# Building a Minibinder for a Myb-like Domain, One Step at a Time

The target is a Myb-like domain-containing protein from *Marispirochaeta aestuarii*.

Target sequence: MPDTLEISEDMMAKIAEIEDTSKFQHKIWSAEEDAILLKYWKVKNKSQLSKVIGVSETTARERYLKLTKDYPD

Starting design, a minibinder: SMRRYIRHYARLFDYFVRAIREEGLSEAAKRLLEEISDDFLAMVRRRAAGNPALLREARRVRDRTHRLIAAIRAA

Folding the sequences together gives this model.
């Protein structure tokens, strides 16, 4: 996985827990997932990043926009 | 509305700092937040060149974020 994002083992465990519960609930974003998304969304393959986090690309894009929100005045 | 963007990022960084303090996030997460705050300041420098008040405000936000992370590391 040297060509994949460097994700902590703690992050991988959190992703597994989220996948286990995803059938019944919306995703709950951790601060670590938010930081990873903020840092890498613009510079890494978005489909690959979304897959590592365990969400659809649409879901990740929506979270990124919320985190970086551009006030449309 | 660059001032609104600076205020938004200030609140966003406070959210991350609170999470680090309360949840004990990894050293990798702390370094990411420092980098994100640096990227924020670089963005403001590019987009608000020629407005010293906005640049000072953004620099204060970035510096505060670094200072708070340093304090968490020292504790």
């Amino acid at each position: 996985m040297p060509d994949t994002l460097e994700i902590s083992e703690d992050m991988m465990a959190k992703i597994a827990e989220i996948e286990d519960t995803s059938k019944f609930q919306h995703k709950i974003w951790s601060a670590e997932e938010d930081a990873i998304l903020l840092k890498y969304w613009k510079v890494k393959n978005k489909s690959q990043l979304s897959k590592v986090i365990g969400v659809s690309e649409t879901t990740a894009r929506e979270r990124y926009l919320k985190l970086t929100k551009d006030y449309p005045d | 509305s660059m001032r609104r963007y600076i205020r938004h990022y200030a609140r966003l960084f406070d959210y991350f700092v609170r999470a680090i303090r309360e949840e004990g996030l990894s050293e990798a997460a702390k370094r990411l937040l420092e980098e994100i705050s640096d990227d924020f300041l670089a963005m403001v420098r590019r987009r608000a060149a020629g407005n010293p008040a906005l640049l000072r405000e953004a620099r204060r936000v970035r510096d505060r974020t670094h200072r708070l992370i340093a304090a968490i590391r020292a504790a």

Every effect on binding described here comes from a structure prediction model, not from an experiment at the bench.

## Step 1: Y9M with L25Q

We began with two mutations to the starting design, which was our first working design: Y9M in the binder's helix 1 and L25Q in the loop after it. Together they were predicted to weaken binding by a large margin, so the starting design stayed in place. Before the change, the binder's Tyr9 only brushed the target's Thr68, while its Leu25 rested against the target's Ala31. Afterwards the model could not settle on a reliable placement, so no new contacts can be read. Glutamine is polar where leucine was greasy, which may have hurt beside an alanine, but this pair cannot tell us which mutation mattered.

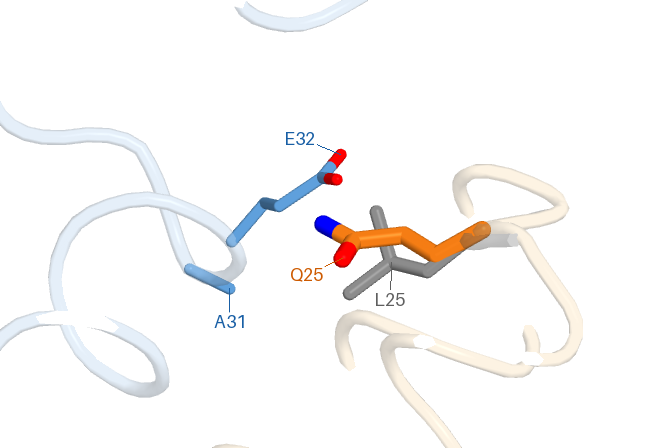
L25Q laid onto the earlier design's pose, near target residues Ala31 and Glu32, with the old side chain in gray, the new one in orange and the target in blue. Throughout, dashed lines are the polar contacts of just the one model drawn; the text goes by what most predictions agree on, which may be fewer bonds.

## Step 2: A19Y with I36E

Next came A19Y, late in helix 1, and I36E, in helix 2. The double mutant was expected to be a much weaker binder, and we kept the starting design. The binder's Ala19 had made only slight contact with the target's Ala31. Its Ile36 had done more, sitting against the target's Ala35 and Lys39. With both mutations in, the predicted placement was too uncertain to interpret. One plausible reason is that a charged glutamate gave up the greasy contact with Ala35, though the bulky new tyrosine could equally be to blame.

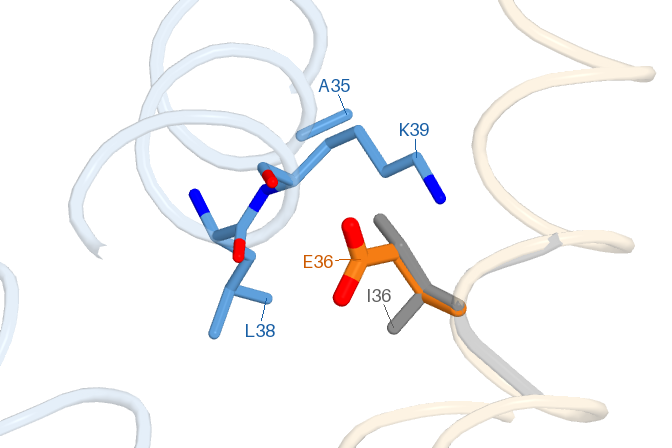
I36E laid onto the earlier design's pose, with target residues Ala35, Leu38 and Lys39.

## Step 3: Y9M

Here Y9M was tried by itself. The modelled interaction got far weaker, and the starting design was retained. This is instructive about step 1: Y9M alone was enough to cause a large loss, so the part played by L25Q there remains open. The contacts do not explain the size of the effect. The binder's Tyr9 had only a light touch on the target's Thr68, and the model gave no dependable pose for the methionine version.

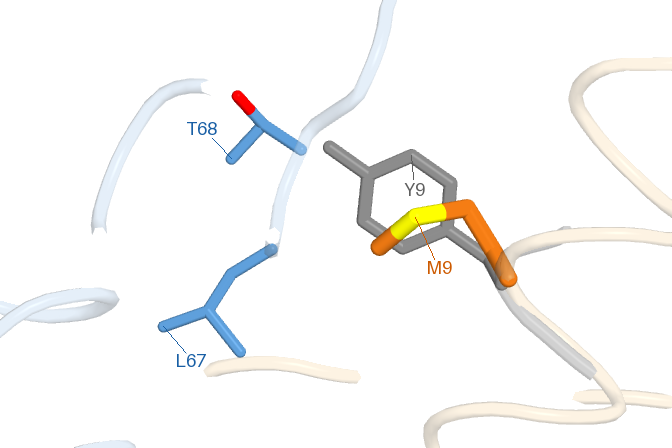
Y9M laid onto the earlier design's pose, with target residues Leu67 and Thr68.

## Step 4: H8S with L32I

This step paired H8S in helix 1 with L32I in helix 2. The change was predicted to destabilize the complex severely, leaving the working design as it was. In that design, the binder's His8 side chain hydrogen-bonded to the backbone of the target's Leu67 and lay against Thr68 and Tyr71. The binder's Leu32 nestled among the target's Ala35, Ile36, Lys39 and Tyr40. The variant had no trustworthy pose. Serine is much smaller than histidine and may have been unable to replace its contacts, but the two mutations were never separated.

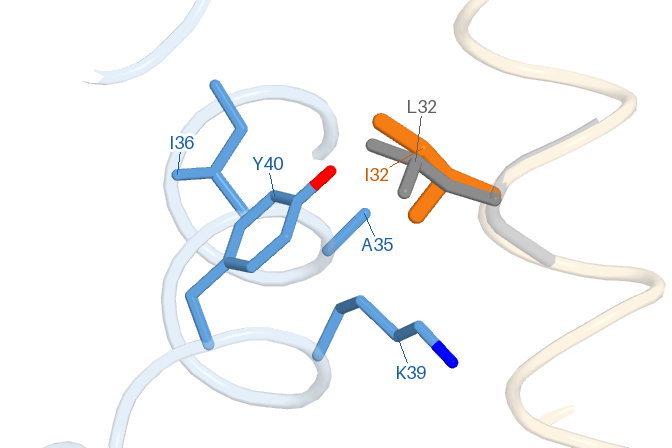
L32I laid onto the earlier design's pose, with target residues Ala35, Ile36, Lys39 and Tyr40.

## Step 5: Y5W with E35S

Now Y5W, near the start of helix 1, was combined with E35S in helix 2. Binding was predicted to weaken greatly, and again nothing was carried forward. The binder's Tyr5 had merely skimmed the target's Tyr71, whereas its Glu35 both lay along the target's Lys39 and formed a salt bridge with it. No clear placement emerged for the variant. Serine carries no charge, so losing that salt bridge is a reasonable suspect, with the caveat that Y5W changed at the same time.

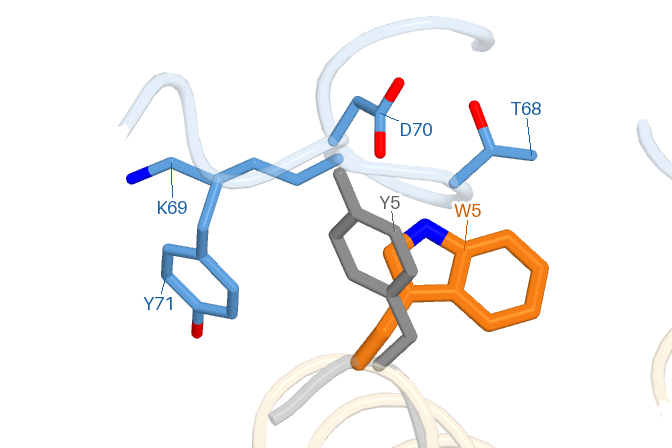
Y5W laid onto the earlier design's pose, with target residues Thr68, Lys69, Asp70 and Tyr71.

## Step 6: Y15R

A single mutation followed: Y15R, in the middle of helix 1. The variant was expected to be a weaker binder, plainly though not drastically, so the starting design held its place. The binder's Tyr15 had packed against the target's Ala31 and Asp34 and hydrogen-bonded to Asp34. In the variant, the whole binder was modelled in a different pose, with Arg15 forming a salt bridge to the target's Glu33 instead. The arginine did find an acidic partner, but apparently that did not make up for the arrangement that was lost.

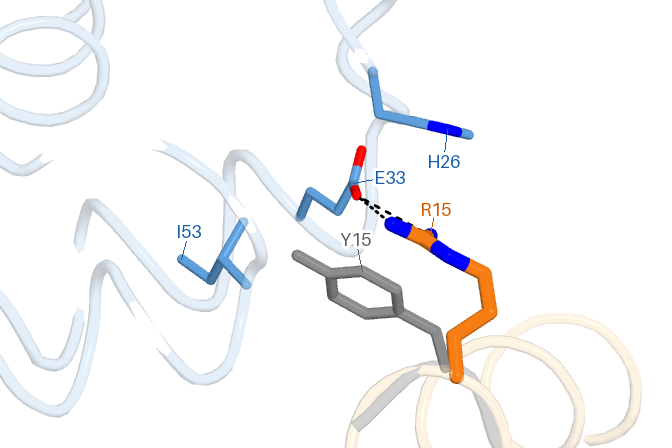
Y15R, with the old binder laid onto the new pose, and target residues His26, Glu33 and Ile53.

## Step 7: R4L

R4L changed a residue near the start of helix 1. The modelled interaction was about as strong as before, and the working design was not replaced. The binder's Arg4 had leaned on the target's Tyr71, and Leu4 made no lasting contact with the target at all. Since removing this contact cost next to nothing, it was probably a minor contributor in the model.

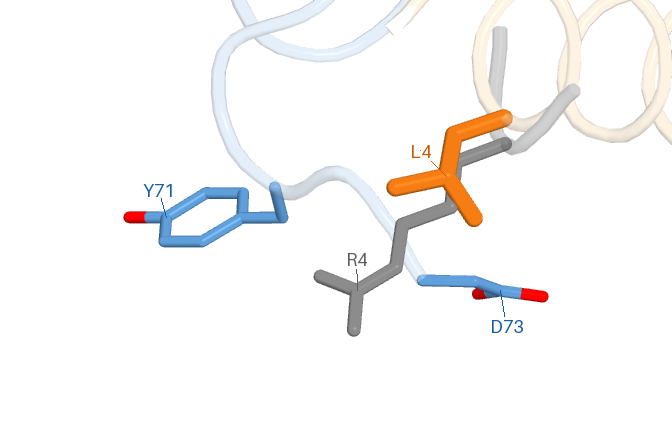
R4L, with target residues Tyr71 and Asp73.

## Step 8: A19L with D39E

A19L in helix 1 was joined by D39E in helix 2. This pair was predicted to weaken binding heavily, and the starting design carried on. The binder's Asp39 had formed a salt bridge with the target's Lys39, while its Ala19 had barely met the target's Ala31. Glutamate keeps the negative charge but is longer than aspartate, and leucine is bulkier than alanine. Either change in size might have been disruptive. The variant's pose was too uncertain to say which.

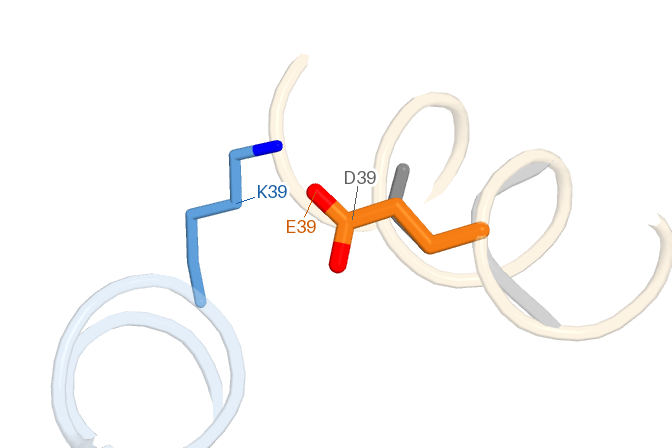
D39E laid onto the earlier design's pose, with target residue Lys39.

## Step 9: Y9N with L12A

Both mutations in this step fell in helix 1: Y9N and L12A. The double mutant was expected to bind much more weakly, so it was set aside. The binder's Leu12 had packed against the target's Leu38, one greasy side chain on another, and its Tyr9 had lightly touched Thr68. No convincing pose was predicted for the variant. Alanine is far smaller than leucine and would offer Leu38 less to pack on, which may be part of the story; Y9N may be the rest.

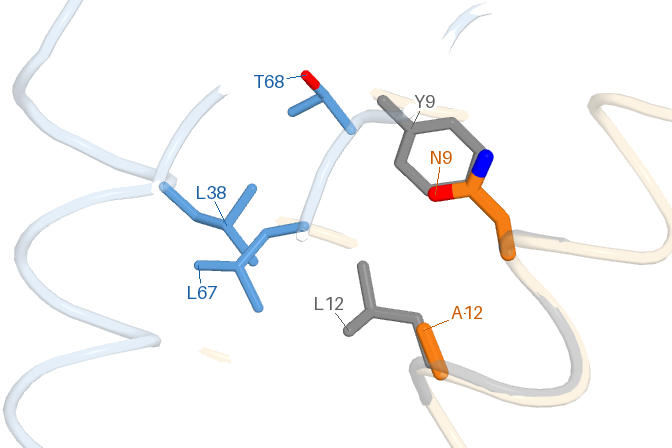
L12A and Y9N laid onto the earlier design's pose, with target residues Leu38, Leu67 and Thr68.

## Step 10: F16L

F16L, also in helix 1, was tested alone. It was predicted to destabilize the complex, a clear loss but not a collapse, and the starting design remained the reference. The binder's Phe16 had reached four target residues: Ala31, Asp34, Ala35 and Leu38. Leu16 held on to Ala31 only. The binder's Ile36 picked up a contact with the target's Leu38, which evidently did not compensate. The likely reason is size: leucine is smaller than phenylalanine and lacks its flat ring, so it covers less of this surface.

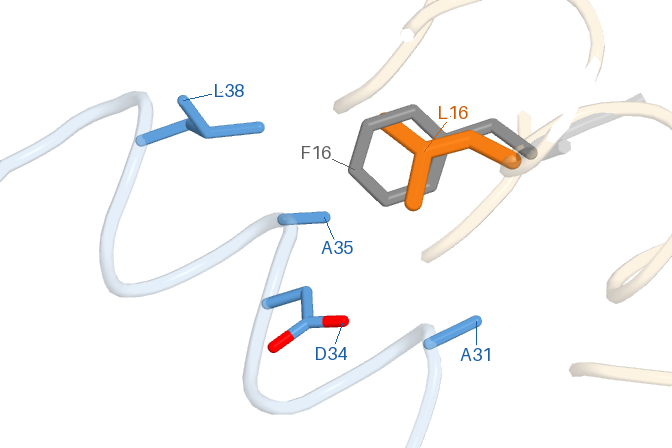
F16L, with target residues Ala31, Asp34, Ala35 and Leu38.

## Step 11: Y15R with A29F

Y15R returned, this time alongside A29F at the start of helix 2. The pair was predicted to strengthen binding, and it became the new working design. The binder's Arg15 now formed a salt bridge with the target's Asp34, although it also sat near the like-charged Arg63. Where the binder's Ala29 had touched only the target's Glu32, Phe29 reached Ala31, Glu32 and Ala35. The binder's Leu25 lost its contact with Ala31 along the way. Y15R alone had been a loss in step 6, so the larger, greasier Phe29 probably mattered here, but A29F was never tried by itself.

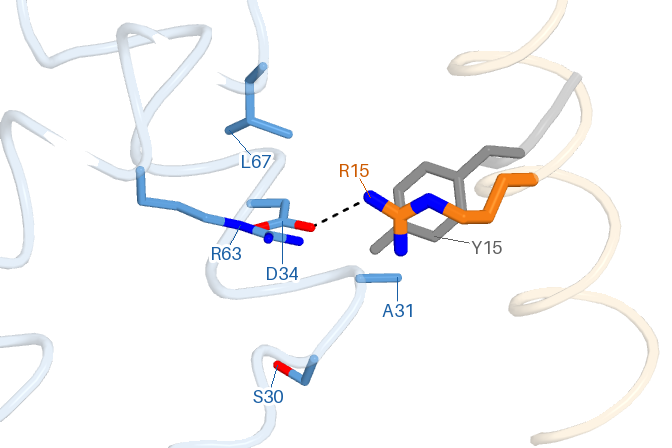
Y15R, with target residues Ser30, Ala31, Asp34, Arg63 and Leu67.

## Step 12: I36E

With Arg15 and Phe29 in place, I36E was tried alone. The modelled interaction became far weaker, and the working design stood. In this design the binder's Ile36 packed against the target's Ala35, Leu38 and Lys39. The glutamate version gave no reliable pose. Its negative charge might have been expected to suit Lys39, yet that did not rescue it. Our inference is that this spot needs a greasy side chain more than a charged one.

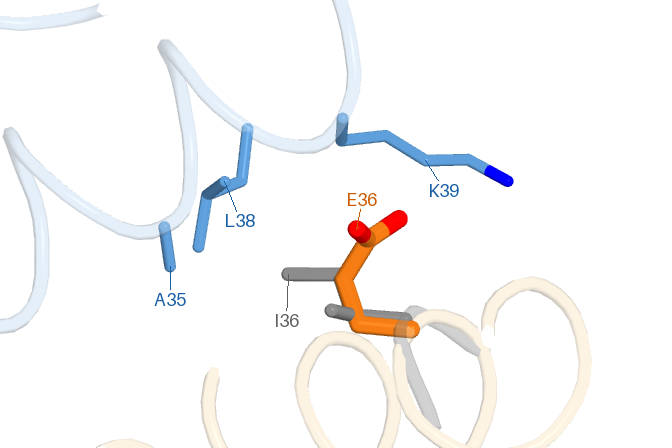
I36E laid onto the earlier design's pose, with target residues Ala35, Leu38 and Lys39.

## Step 13: I36R

The same position then received the opposite charge, as I36R. This too was expected to be a much weaker binder, and the working design was kept. Again the greasy contacts of the binder's Ile36 with the target's Ala35, Leu38 and Lys39 were at stake, and again the model found no pose it could trust. Arginine would bring a positive charge towards Lys39, but since glutamate fared just as badly, loss of the greasy side chain is the simpler explanation for both.

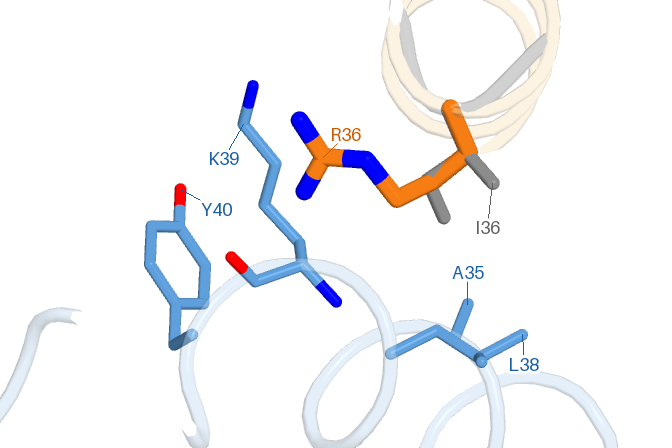
I36R laid onto the earlier design's pose, with target residues Ala35, Leu38, Lys39 and Tyr40.

## Step 14: F16L with A19S

F16L came back with A19S, both in helix 1. Binding was predicted to weaken, by a plain margin, and neither mutation was adopted. As in step 10, Leu16 kept its contact with the target's Ala31 but lost those that Phe16 had made with Asp34, Ala35 and Leu38. The binder's residue 19 grazed Ala31 both before and after. The smaller side chain at 16 therefore looks like the likelier cause, though A19S was not tested separately.

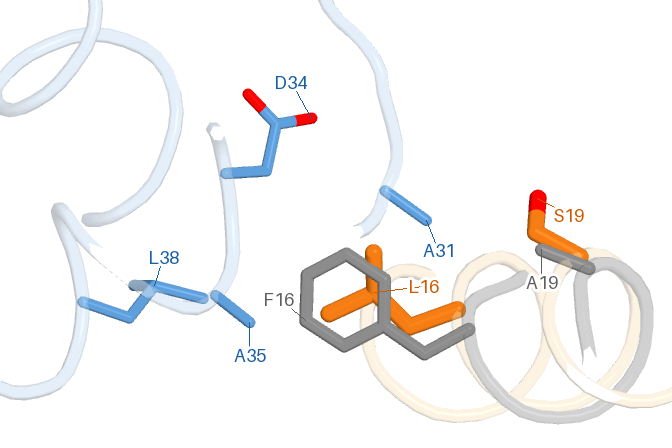
F16L and A19S, with target residues Ala31, Asp34, Ala35 and Leu38.

## Step 15: L12I with N51S

L12I, in helix 1, was paired with N51S, in a loop further along the binder. The predicted strength hardly moved, and the working design was left alone. The binder's Leu12 had packed on the target's Leu38; Ile12 packed on the target's Leu67 instead. Residue 51 had no steady contact with the target in either version. Isoleucine is as greasy as leucine and similar in size, which may be why one contact could stand in for the other.

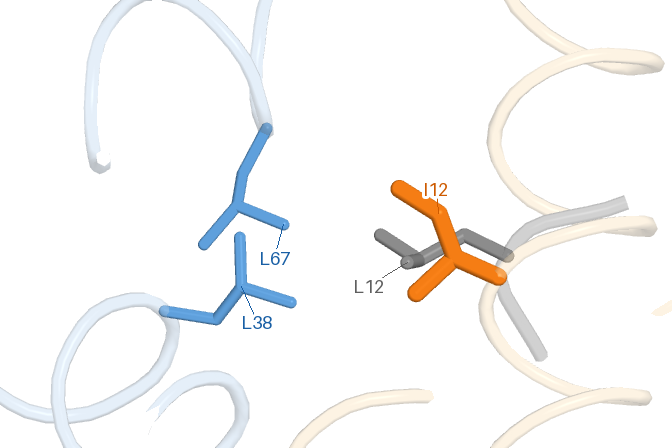
L12I, with target residues Leu38 and Leu67.

## Step 16: R11H

R11H was another helix 1 mutation. It left the modelled interaction essentially unchanged, so there was no reason to replace the working design. Neither Arg11 nor His11 made any steady contact with the target, which fits the flat result. The binder's Leu12 did gain a contact with the target's Leu67, but no meaningful benefit came with it.

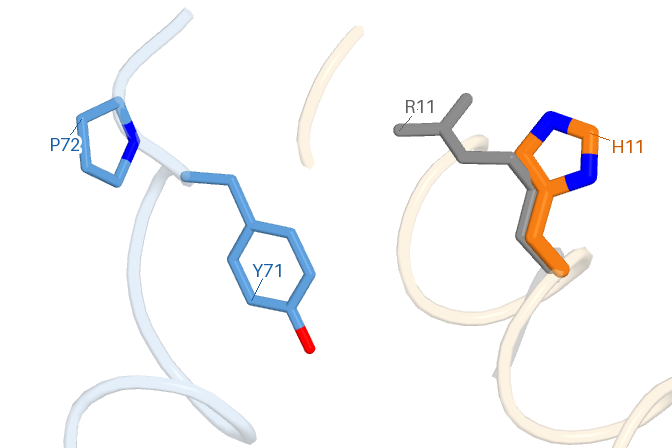
R11H, with target residues Tyr71 and Pro72.

## Step 17: D39N

In helix 2, D39N swapped an acid for its neutral, similarly sized counterpart. The complex was predicted to be strongly destabilized, and the working design remained. The binder's Asp39 had formed a salt bridge with the target's Lys39; Asn39 scarcely met that lysine. The binder's Glu35 also stopped packing against Lys39, while Leu12 gained the target's Leu67. Because size barely changed, the missing negative charge is the most likely reason for the loss.

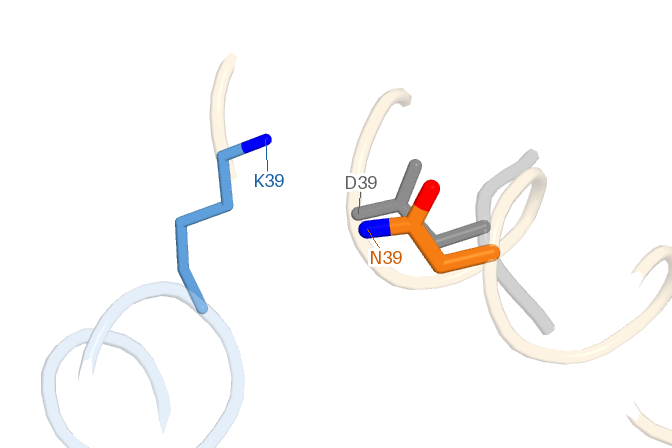
D39N, with target residue Lys39.

## Step 18: Y9M

Finally, Y9M was tried again, now in the design carrying Arg15 and Phe29. This time it was predicted to stabilize the complex, and it was carried forward. The binder's Tyr9 had touched the target's Leu38 and Thr68 lightly; Met9 touched Leu38 and Leu67, just as lightly. Around it, the binder's Tyr5 gained packing on Thr68, and Leu12 gained packing on Leu67. A flexible, greasy methionine suits two leucines, which may have helped. Why the same mutation failed so badly in the starting design is not explained by the contacts.

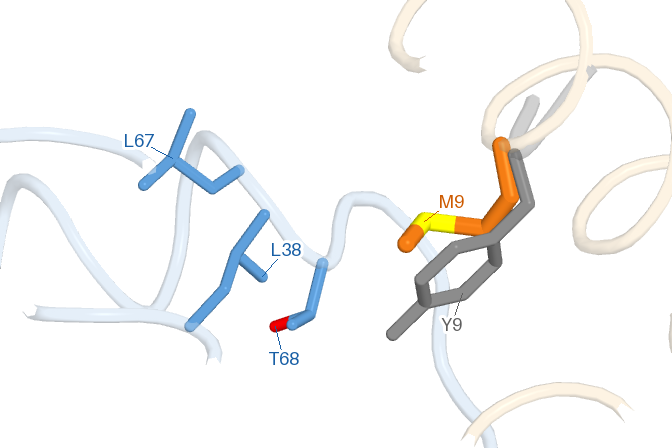
Y9M, with target residues Leu38, Leu67 and Thr68.

## The design we ended with

The best design was the one from step 18, carrying Y9M, Y15R and A29F. It was predicted to bind far more strongly than the starting design, with a confidently modelled interface.

Final design: SMRRYIRHMARLFDRFVRAIREEGLSEAFKRLLEEISDDFLAMVRRRAAGNPALLREARRVRDRTHRLIAAIRAA

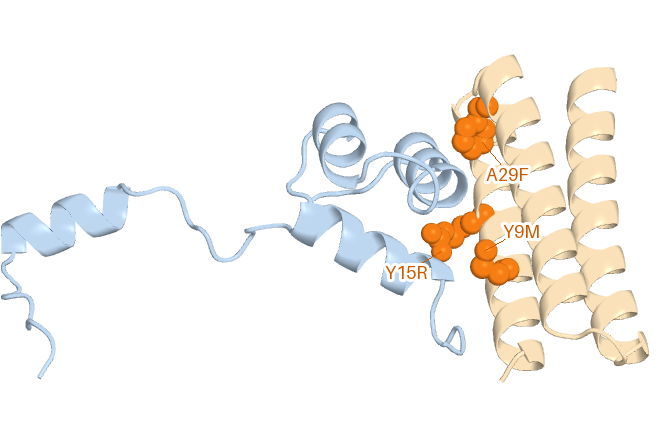
The whole final complex, with the target in pale blue, the binder in pale orange and the side chains that differ from the start as orange spheres.

## What this target wants from a binder

The predictions favor a greasy core flanked by well-placed charges. In the core, binder position 36 wants a greasy side chain against the target's Ala35, Leu38 and Lys39: isoleucine served, and both glutamate and arginine failed alone. Position 16 wants the bulk of phenylalanine, since leucine was worse both times. Position 12 accepts leucine or, it seems, isoleucine, facing the target's Leu38 and Leu67. Alanine there is doubtful, having been tried only alongside Y9N.

The target's Lys39 wants acids opposite it. Aspartate at binder position 39 is the best supported, because neutral asparagine cost so much. Glutamate at position 35 makes a similar salt bridge, but its value was never isolated. Nor was that of His8 or Leu32, so the sensible course is to leave them alone.

Arginine at position 15 and phenylalanine at position 29 are favored as a pair, facing the target's Asp34 and the Ala31 to Ala35 stretch. Arginine without that phenylalanine was worse. Methionine at position 9 is favored only in that improved setting, a reminder that a mutation's value depends on its surroundings.

Positions 4 and 11 tolerated change and offer room to vary. What to avoid is clearer: charge at position 36, a smaller side chain at position 16, and loss of the negative charge at position 39.